# Designing a minibinder for the acetolactate synthase small subunit

The target, from the Laceyella acetolactate synthase small subunit: MKQTIKLRVNPKSSALARVMGMYVRRGIDIEHLLVEKEERSDFSTMTITMDCDALKLDQMIRQLSKQIDVIAVQKLSGESH

The starting binder, 93 residues long: PPDRREFRFVPIIVRGDRERVVVPGLIPGRWLLIVILAPPGARRVRVRIAPGDEYVFDWPPPIDDDGEYDPVVIVTPVPPDADTVIIEVEVER

A model of the two together, with the target as the first chain:
Amino acid sequence: MKQTIKLRVNPKSSALARVMGMYVRRGIDIEHLLVEKEERSDFSTMTITMDCDALKLDQMIRQLSKQIDVIAVQKLSGESH
Amino acid sequence: PPDRREFRFVPIIVRGDRERVVVPGLIPGRWLLIVILAPPGARRVRVRIAPGDEYVFDWPPPIDDDGEYDPVVIVTPVPPDADTVIIEVEVER
């Protein structure tokens, strides 16, 4: 099942390496990853599309939310338009 | 623009001394995000991307908060005119 989340991260830290390490260690496939620097802040947004079930997604969101360098985690619904 | 990048994620876990991964379906204009977990006691990680470049990482890296080394992270553009790369990782102890 395709699931998308959006993370707001502090780019001054090793947040990218830590987030990606979490995915590798848990064996969660990433179909698409987009990283954008926010125009009006020093933060970056990571949009991650992954292939996992809802239970694994919830577990991942909980773990990501515990990371100091991850400011926010937002679950996105699939889009049709 | 350098503010927006789309990545192909390539996870690699090296349990022994080497690993080989074939990455098909590449799209020019996107990026490769290669993330490698090296085994304990690694002293050097050599990464060859074919077609592409070779990278060498000397050890030790910083240890993260949970007592594990950070992964090796390579960010590089998808090679032009390539729809497939072969990634070879070699670990020295």
């Amino acid at each position: 099942m395709k699931q998308t989340i959006k993370l707001r991260v502090n780019p001054k830290s090793s947040a990218l390496a830590r987030v990606m390490g979490m995915y590798v260690r848990r064996g969660i496939d990433i179909e698409h990853l987009l990283v954008e620097k926010e125009e009006r802040s020093d933060f970056s947004t990571m949009t991650i599309t992954m292939d996992c079930d809802a239970l694994k997604l919830d577990q991942m969101i909980r773990q990501l939310s515990k990371q100091i360098d991850v400011i926010a985690v937002q679950k996105l619904s699939g889009e049709s338009h | 623009p350098p503010d927006r990048r789309e990545f192909r994620f390539v996870p690699i876990i090296v349990r022994g001394d080497r690993e080989r991964v074939v990455v098909p379906g590449l799209i020019p204009g996107r990026w490769l995000l290669i993330v490698i977990l090296a085994p304990p006691g690694a002293r050097r990680v050599r990464v060859r991307i074919a077609p592409g470049d070779e990278y060498v990482f000397d050890w030790p890296p910083p240890i993260d908060d949970d007592g594990e080394y950070d992964p090796v992270v390579i960010v590089t553009p998808v090679p032009p005119d390539a729809d497939t790369v072969i990634i070879e990782v070699e670990v020295e102890r």

The target site combines a helical face, from Ser14 to Arg25, with the loop residue Ile30 and a strand running from His32 to Lys37. The binder's first strand pairs with that strand, while its sheet lies against the helical face.

All structures and binding outcomes here are computed, not measured. Each candidate mutates the baseline, meaning the best design so far, and is compared with it.

## Candidate 1: R5N and L37K

Q: Binder Arg5 makes a backbone hydrogen bond with target Val35, and binder Leu37 rests on target Val24 and Arg25. Could R5N with L37K weaken the interaction?

A: Yes, it likely does. No reliable pose emerges. Lysine may dislike sitting beside the positive Arg25, but either mutation could be responsible.

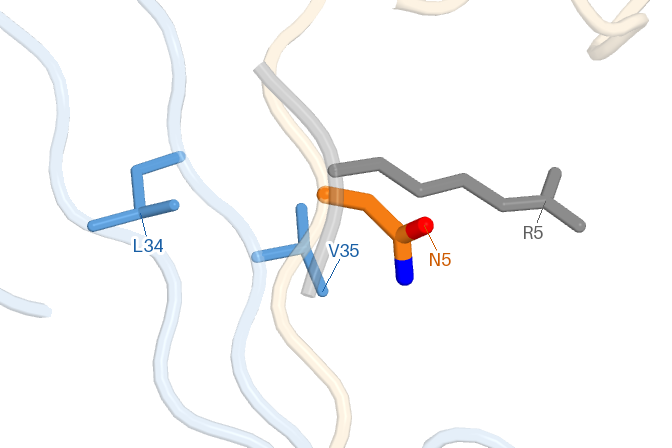
R5N near target Leu34 and Val35, with the old side chain gray, the new one orange and target residues blue. Here and below, any dashes link polar atoms that lie close in one sampled model; the text counts only contacts that most of the models share.

## Candidate 2: V35K and L37Y

Q: Binder Val35 touches target Met20 and Val24, and binder Leu37 touches target Val24 and Arg25. What's the verdict on V35K with L37Y?

A: Unfavorable, with much weaker predicted binding and no dependable placement. Burying a charge on this hydrophobic patch is plausibly costly, and tyrosine may add crowding.

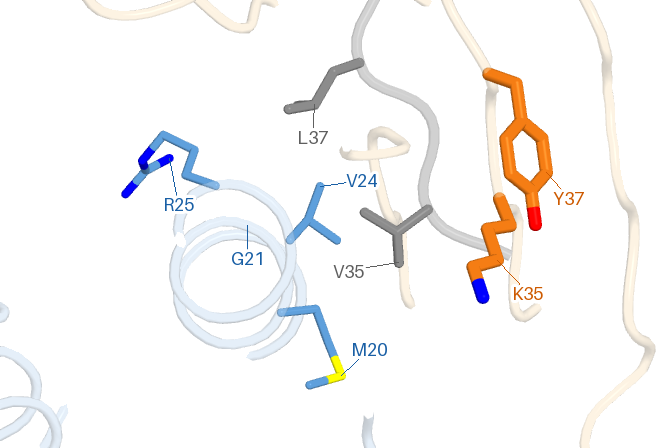
V35K and L37Y with target Met20, Gly21, Val24 and Arg25.

## Candidate 3: E6Q and V35L

Q: Binder Glu6 hydrogen-bonds to target His32, and binder Val35 meets target Met20 and Val24. How would a binder carrying E6Q and V35L fare?

A: Likely worse than the baseline, and its pose is uncertain. Leucine may be too long here, or removing the charge beside His32 may hurt.

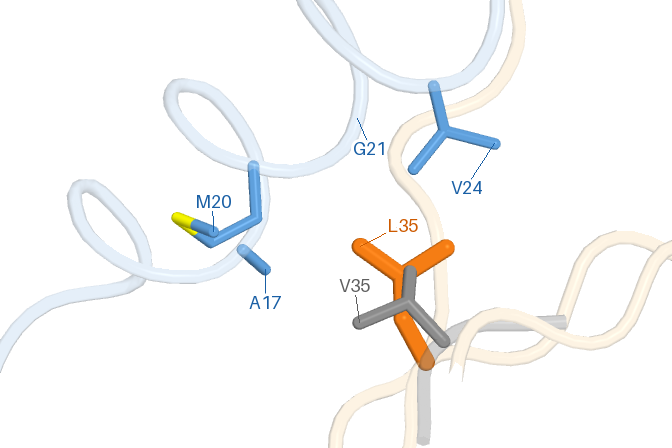
V35L with target Ala17, Met20, Gly21 and Val24.

## Candidate 4: F7I

Q: Binder Phe7 pairs its backbone with target Leu33 and lies against target Leu33 and Val35. Is it true that F7I binds more poorly?

A: Yes, far more poorly in the prediction, which finds no convincing pose. Isoleucine is hydrophobic too, so its branching next to the backbone may be the problem.

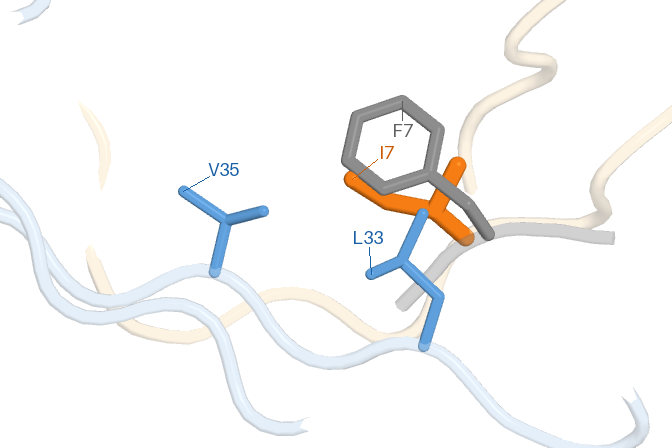
F7I with target Leu33 and Val35.

## Candidate 5: L37P and D58I

Q: Binder Leu37 covers target Val24 and Arg25, while binder Asp58 has no lasting target contact. What's the verdict on L37P with D58I?

A: Unfavorable, with weaker binding expected. Pro37 keeps Val24 but loses Arg25, and Ile58 makes no stable contact. Proline lacks a backbone NH and may distort the strand, though D58I could contribute.

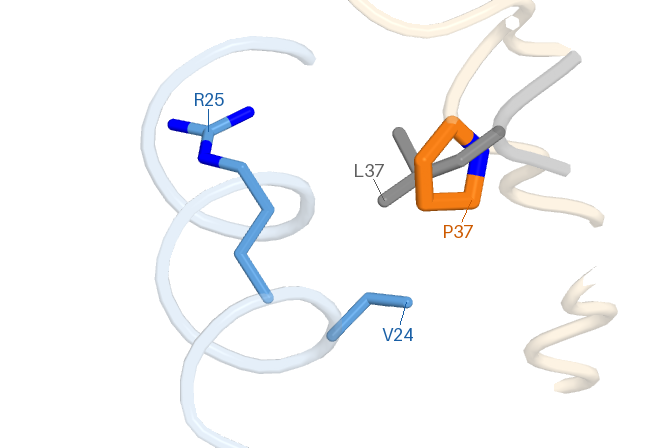
L37P with target Val24 and Arg25.

## Candidate 6: E68R and Y69P

Q: In a binder loop, Glu68 grazes target Arg25, and Tyr69 has no consistent target contact. Would E68R with Y69P be a gain or a loss?

A: A predicted gain, and both mutations join the baseline. Arg68 lies against Arg25 despite their like charges, and Pro69 brushes it. Arginines can stack, and proline may stiffen the loop, but neither mutation is tested alone.

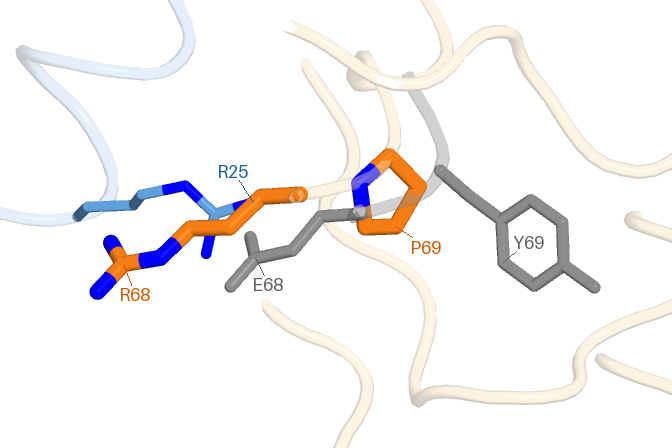
E68R and Y69P with target Arg25.

## Candidate 7: R4L and L33W

Q: Binder Arg4 lies on target Leu34 and Glu36, forming a salt bridge with the latter. Binder Leu33 touches target Leu16 and Met20. Could R4L with L33W weaken the interaction?

A: Yes, it likely weakens it greatly. Leu4 keeps the packing without the salt bridge. Trp33 trades Met20 for target Leu33 and Met46 while keeping Leu16, and binder Pro2 reaches target Glu36. The lost charge and the bulky ring are both suspects.

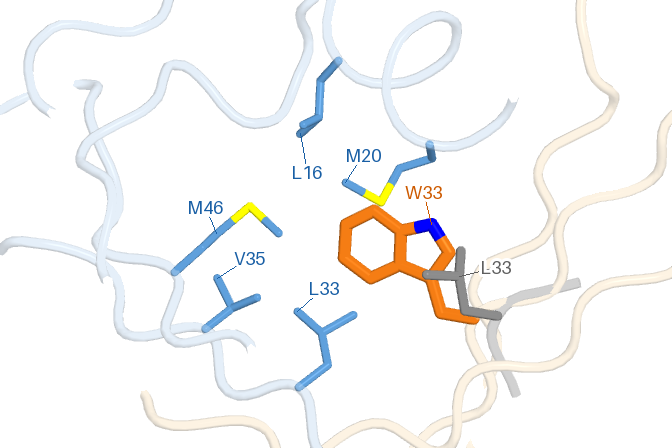
L33W with target Leu16, Met20, Leu33, Val35 and Met46.

## Candidate 8: R5N and V35R

Q: Binder Arg5 pairs with the backbone of target Val35, and binder Val35 sits on target Met20 and Val24. What's the verdict on R5N with V35R?

A: Unfavorable, with far weaker predicted binding and no trustworthy pose. A long, charged arginine seems ill suited to the hydrophobic patch, but R5N may account for the loss.

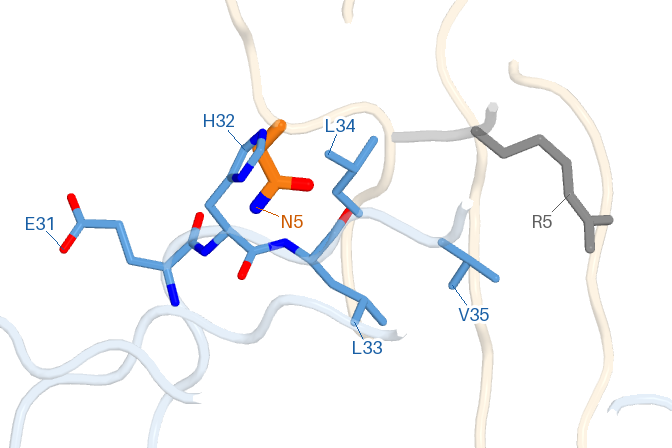
R5N, with the variant laid onto the earlier design's pose, beside target residues Glu31 through Val35.

## Candidate 9: R4M

Q: Binder Arg4 packs along target Leu34 and forms its salt bridge with target Glu36. How would R4M fare?

A: Likely worse than the baseline. Methionine touches both residues but cannot pair with the charge. Because this mutation comes alone, it suggests that the salt bridge matters.

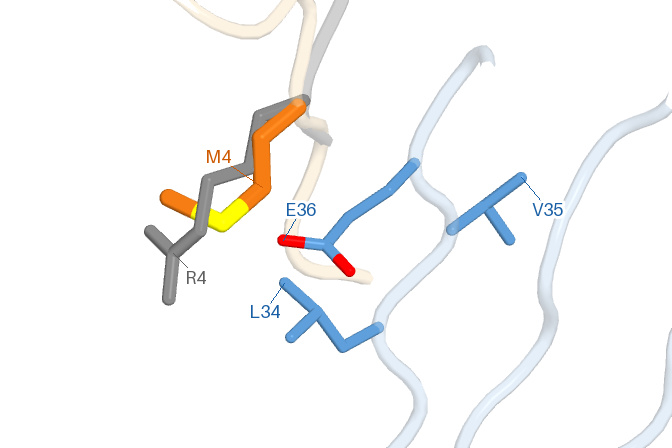
R4M with target Leu34, Val35 and Glu36.

## Candidate 10: P11W

Q: Binder Pro11, in the first strand, rests on target Val24. Is it true that P11W binds more poorly?

A: Yes, a large drop is predicted, with no settled pose. Tryptophan may not fit where the compact proline does, or the strand may need proline's fixed backbone shape.

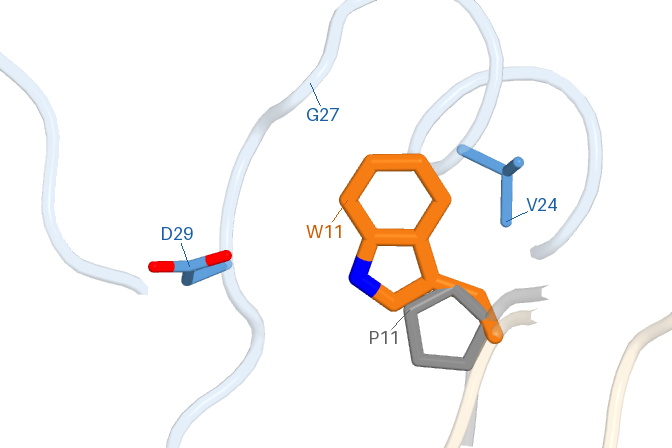
P11W with target Val24, Gly27 and Asp29.

## Candidate 11: R4Y and I13M

Q: Binder Arg4 contacts target Leu34 and pairs with target Glu36, while binder Ile13 touches target Val24. What's the verdict on R4Y with I13M?

A: Unfavorable, with weaker computed binding. Tyr4 keeps the packing but not the salt bridge, and Met13 only skims Val24 and Arg25. Binder Glu6 gains a hydrogen bond to target His32, apparently too little to compensate. The result fits a need for charge at position 4, though I13M may share the blame.

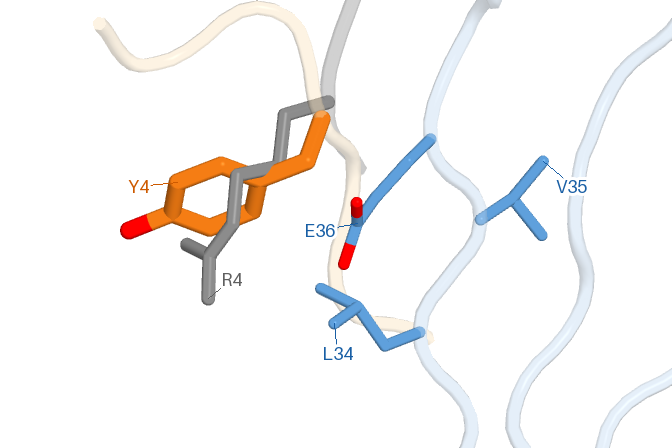
R4Y with target Leu34, Val35 and Glu36.

## Candidate 12: P1H and V35W

Q: Binder Pro1 brushes target Lys37, and binder Val35 contacts target Met20 and Val24. Would P1H with V35W be a gain or a loss?

A: A predicted loss. His1 makes no lasting contact. Trp35 lies on target Ala17, Gly21 and Val24 and hydrogen-bonds to Ala17's backbone, while binder Asp64 gains a salt bridge with target Arg18. However, binder Ile13 and Leu37 lose Val24, and binder Leu33 loses Met20. The ring may prop the sheet away from the helix.

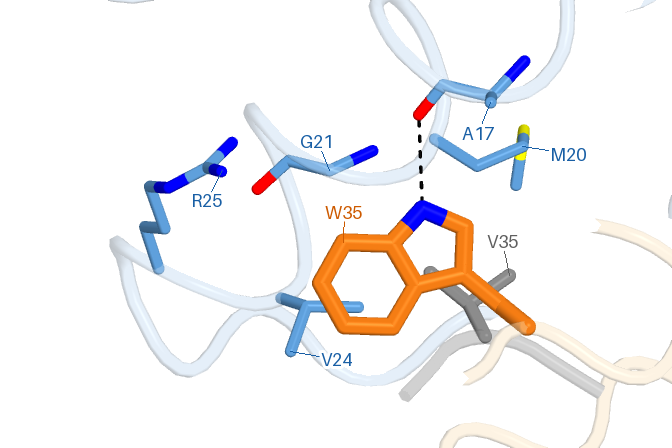
V35W with target Ala17, Met20, Gly21, Val24 and Arg25.

## Candidate 13: R5L

Q: Binder Arg5 bonds to target Val35 through its backbone. Could R5L weaken the interaction?

A: Yes, it likely does. The hydrogen bond survives, while binder Pro71 loses touch with target Gly21. The local contacts do not explain the result.

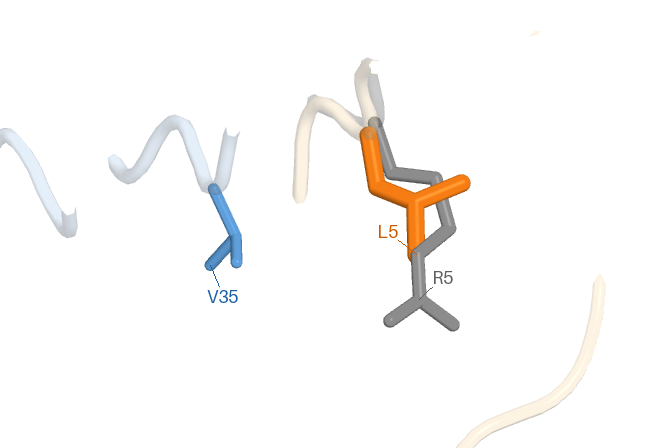
R5L with target Val35.

## Candidate 14: V35A

Q: Binder Val35, in the third strand, presses on target Met20 and Val24. What's the verdict on V35A?

A: Favorable, with stronger predicted binding, so V35A enters the baseline. Alanine only grazes those residues, and binder Glu6 gains a hydrogen bond to target His32. A smaller side chain may let the sheet settle against the helix. That fits the losses with lysine, leucine, arginine and tryptophan here, although each came with another mutation.

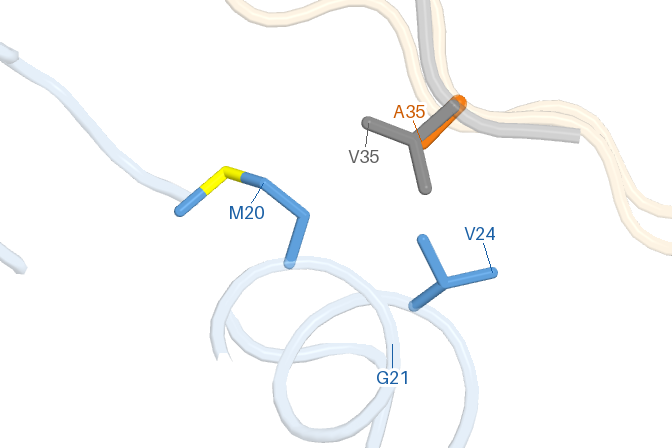
V35A with target Met20, Gly21 and Val24.

## Candidate 15: F7L and W31F

Q: Binder Phe7 touches target Leu33 and Val35, and binder Trp31 has no regular target contact. How would F7L with W31F fare?

A: Likely on par with the baseline, which stays unchanged. Leu7 keeps those contacts and the backbone bond to Leu33, and adds target Leu34. Phe31 stays out of contact, and binder Asp3 stops packing against target Lys37. Leucine, like phenylalanine, branches farther out than isoleucine, which may explain why it is tolerated in this pair.

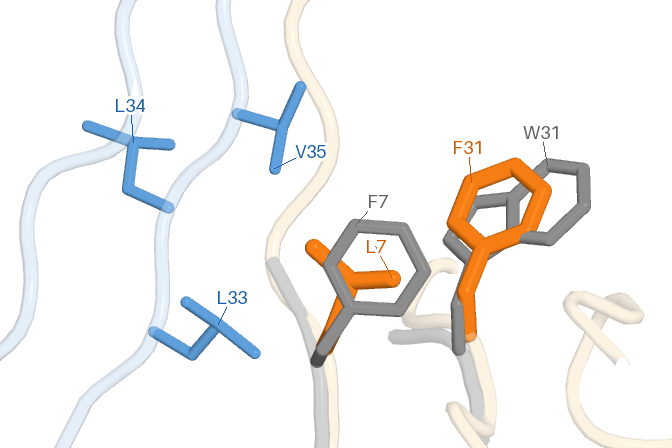
F7L and W31F with target Leu33, Leu34 and Val35.

## Candidate 16: P71I

Q: Binder Pro71 sits in a loop against target Ala17 and Gly21. Is it true that P71I binds more poorly?

A: Yes, predicted binding falls sharply. Ile71 touches Gly21 and Val24 but leaves Ala17. Binder Leu37 loses target Val24 and Arg25, and binder Glu6 loses its bond to target His32. Proline probably suits this flat stretch of helix, whereas isoleucine displaces its neighbors.

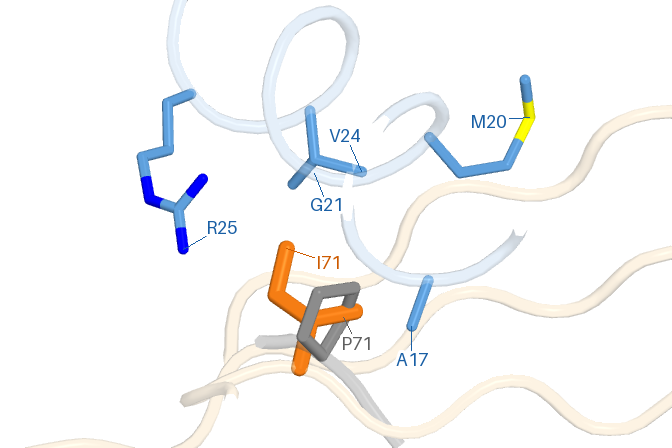
P71I with target Ala17, Met20, Gly21, Val24 and Arg25.

## Candidate 17: R5N

Q: Binder Arg5 contributes a backbone hydrogen bond to target Val35. What's the verdict on R5N alone?

A: Unfavorable, with much weaker binding expected. The bond remains, so contacts offer no explanation. Asparagine's low preference for strands may contribute, but leucine also loses here, hinting at a role for arginine itself. R5N could therefore explain the losses in candidates 1 and 8.

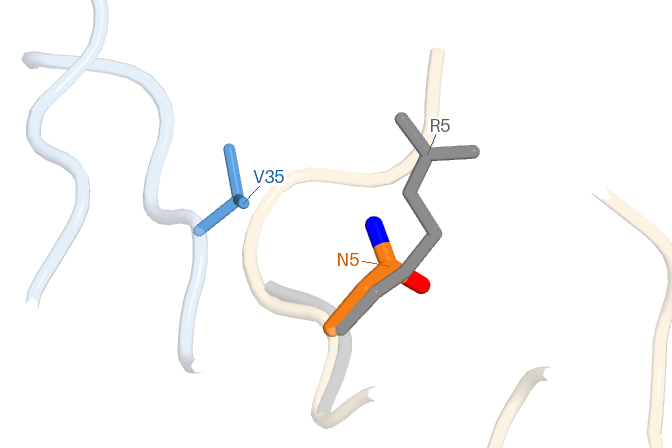
R5N with target Val35.

## Candidate 18: V73L and I74V

Q: Binder Val73 touches target Ala17, while binder Ile74 has no persistent target contact. Would V73L with I74V be a gain or a loss?

A: A predicted gain, and both are kept. Leu73 reaches target Leu16 as well as Ala17, and Val74 stays out of contact. The extra hydrophobic reach is a plausible cause, though the mutations are not separated.

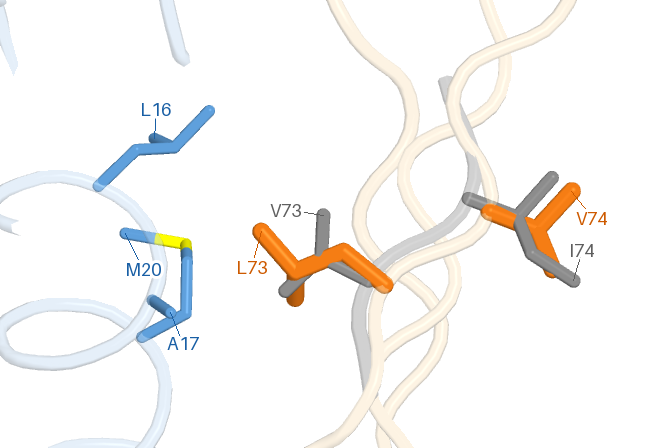
V73L and I74V with target Leu16, Ala17 and Met20.

## The best design

Candidate 18 is the best overall, carrying V35A, E68R, Y69P, V73L and I74V. Its modelled interface is confident, and it is predicted to bind far better than the start.

Its sequence: PPDRREFRFVPIIVRGDRERVVVPGLIPGRWLLIAILAPPGARRVRVRIAPGDEYVFDWPPPIDDDGRPDPVLVVTPVPPDADTVIIEVEVER

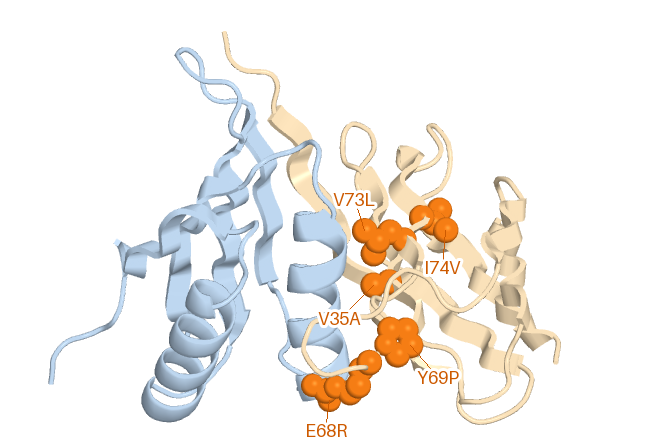
The final complex, with the target pale blue, the binder pale orange and side chains that differ from the start as orange spheres.

## What this target wants

Along the target's strand, the predictions favor backbone pairing of binder residues 3, 5 and 7 with target Lys37, Val35 and Leu33. They prefer arginine at binder position 4, opposite target Glu36, and at position 5, for less obvious reasons. Position 7 suits phenylalanine and appears to accept leucine.

On the helical face, they favor closely fitted hydrophobic side chains. Binder Phe9, never varied, covers target Met20, Tyr23, Val24 and Ile30. Binder Pro11, Ile13 and Leu37 gather around target Val24, and binder Leu33 meets target Met20. A small alanine is preferred at position 35, with proline at 71 and, as part of a pair, leucine at 73.

At the polar rim of the final model, binder Arg68 lies against target Arg25, which also hydrogen-bonds to the backbone of binder Pro69. Binder Asp64 touches target Arg18, and Asp70 forms a salt bridge with it.

The predictions argue against neutralizing binder position 4, replacing Arg5 with asparagine or leucine, and placing isoleucine at 7 or 71 or tryptophan at 11. Less directly, they disfavor bulk or charge at 35, where extra contacts can come at the expense of the surrounding fit.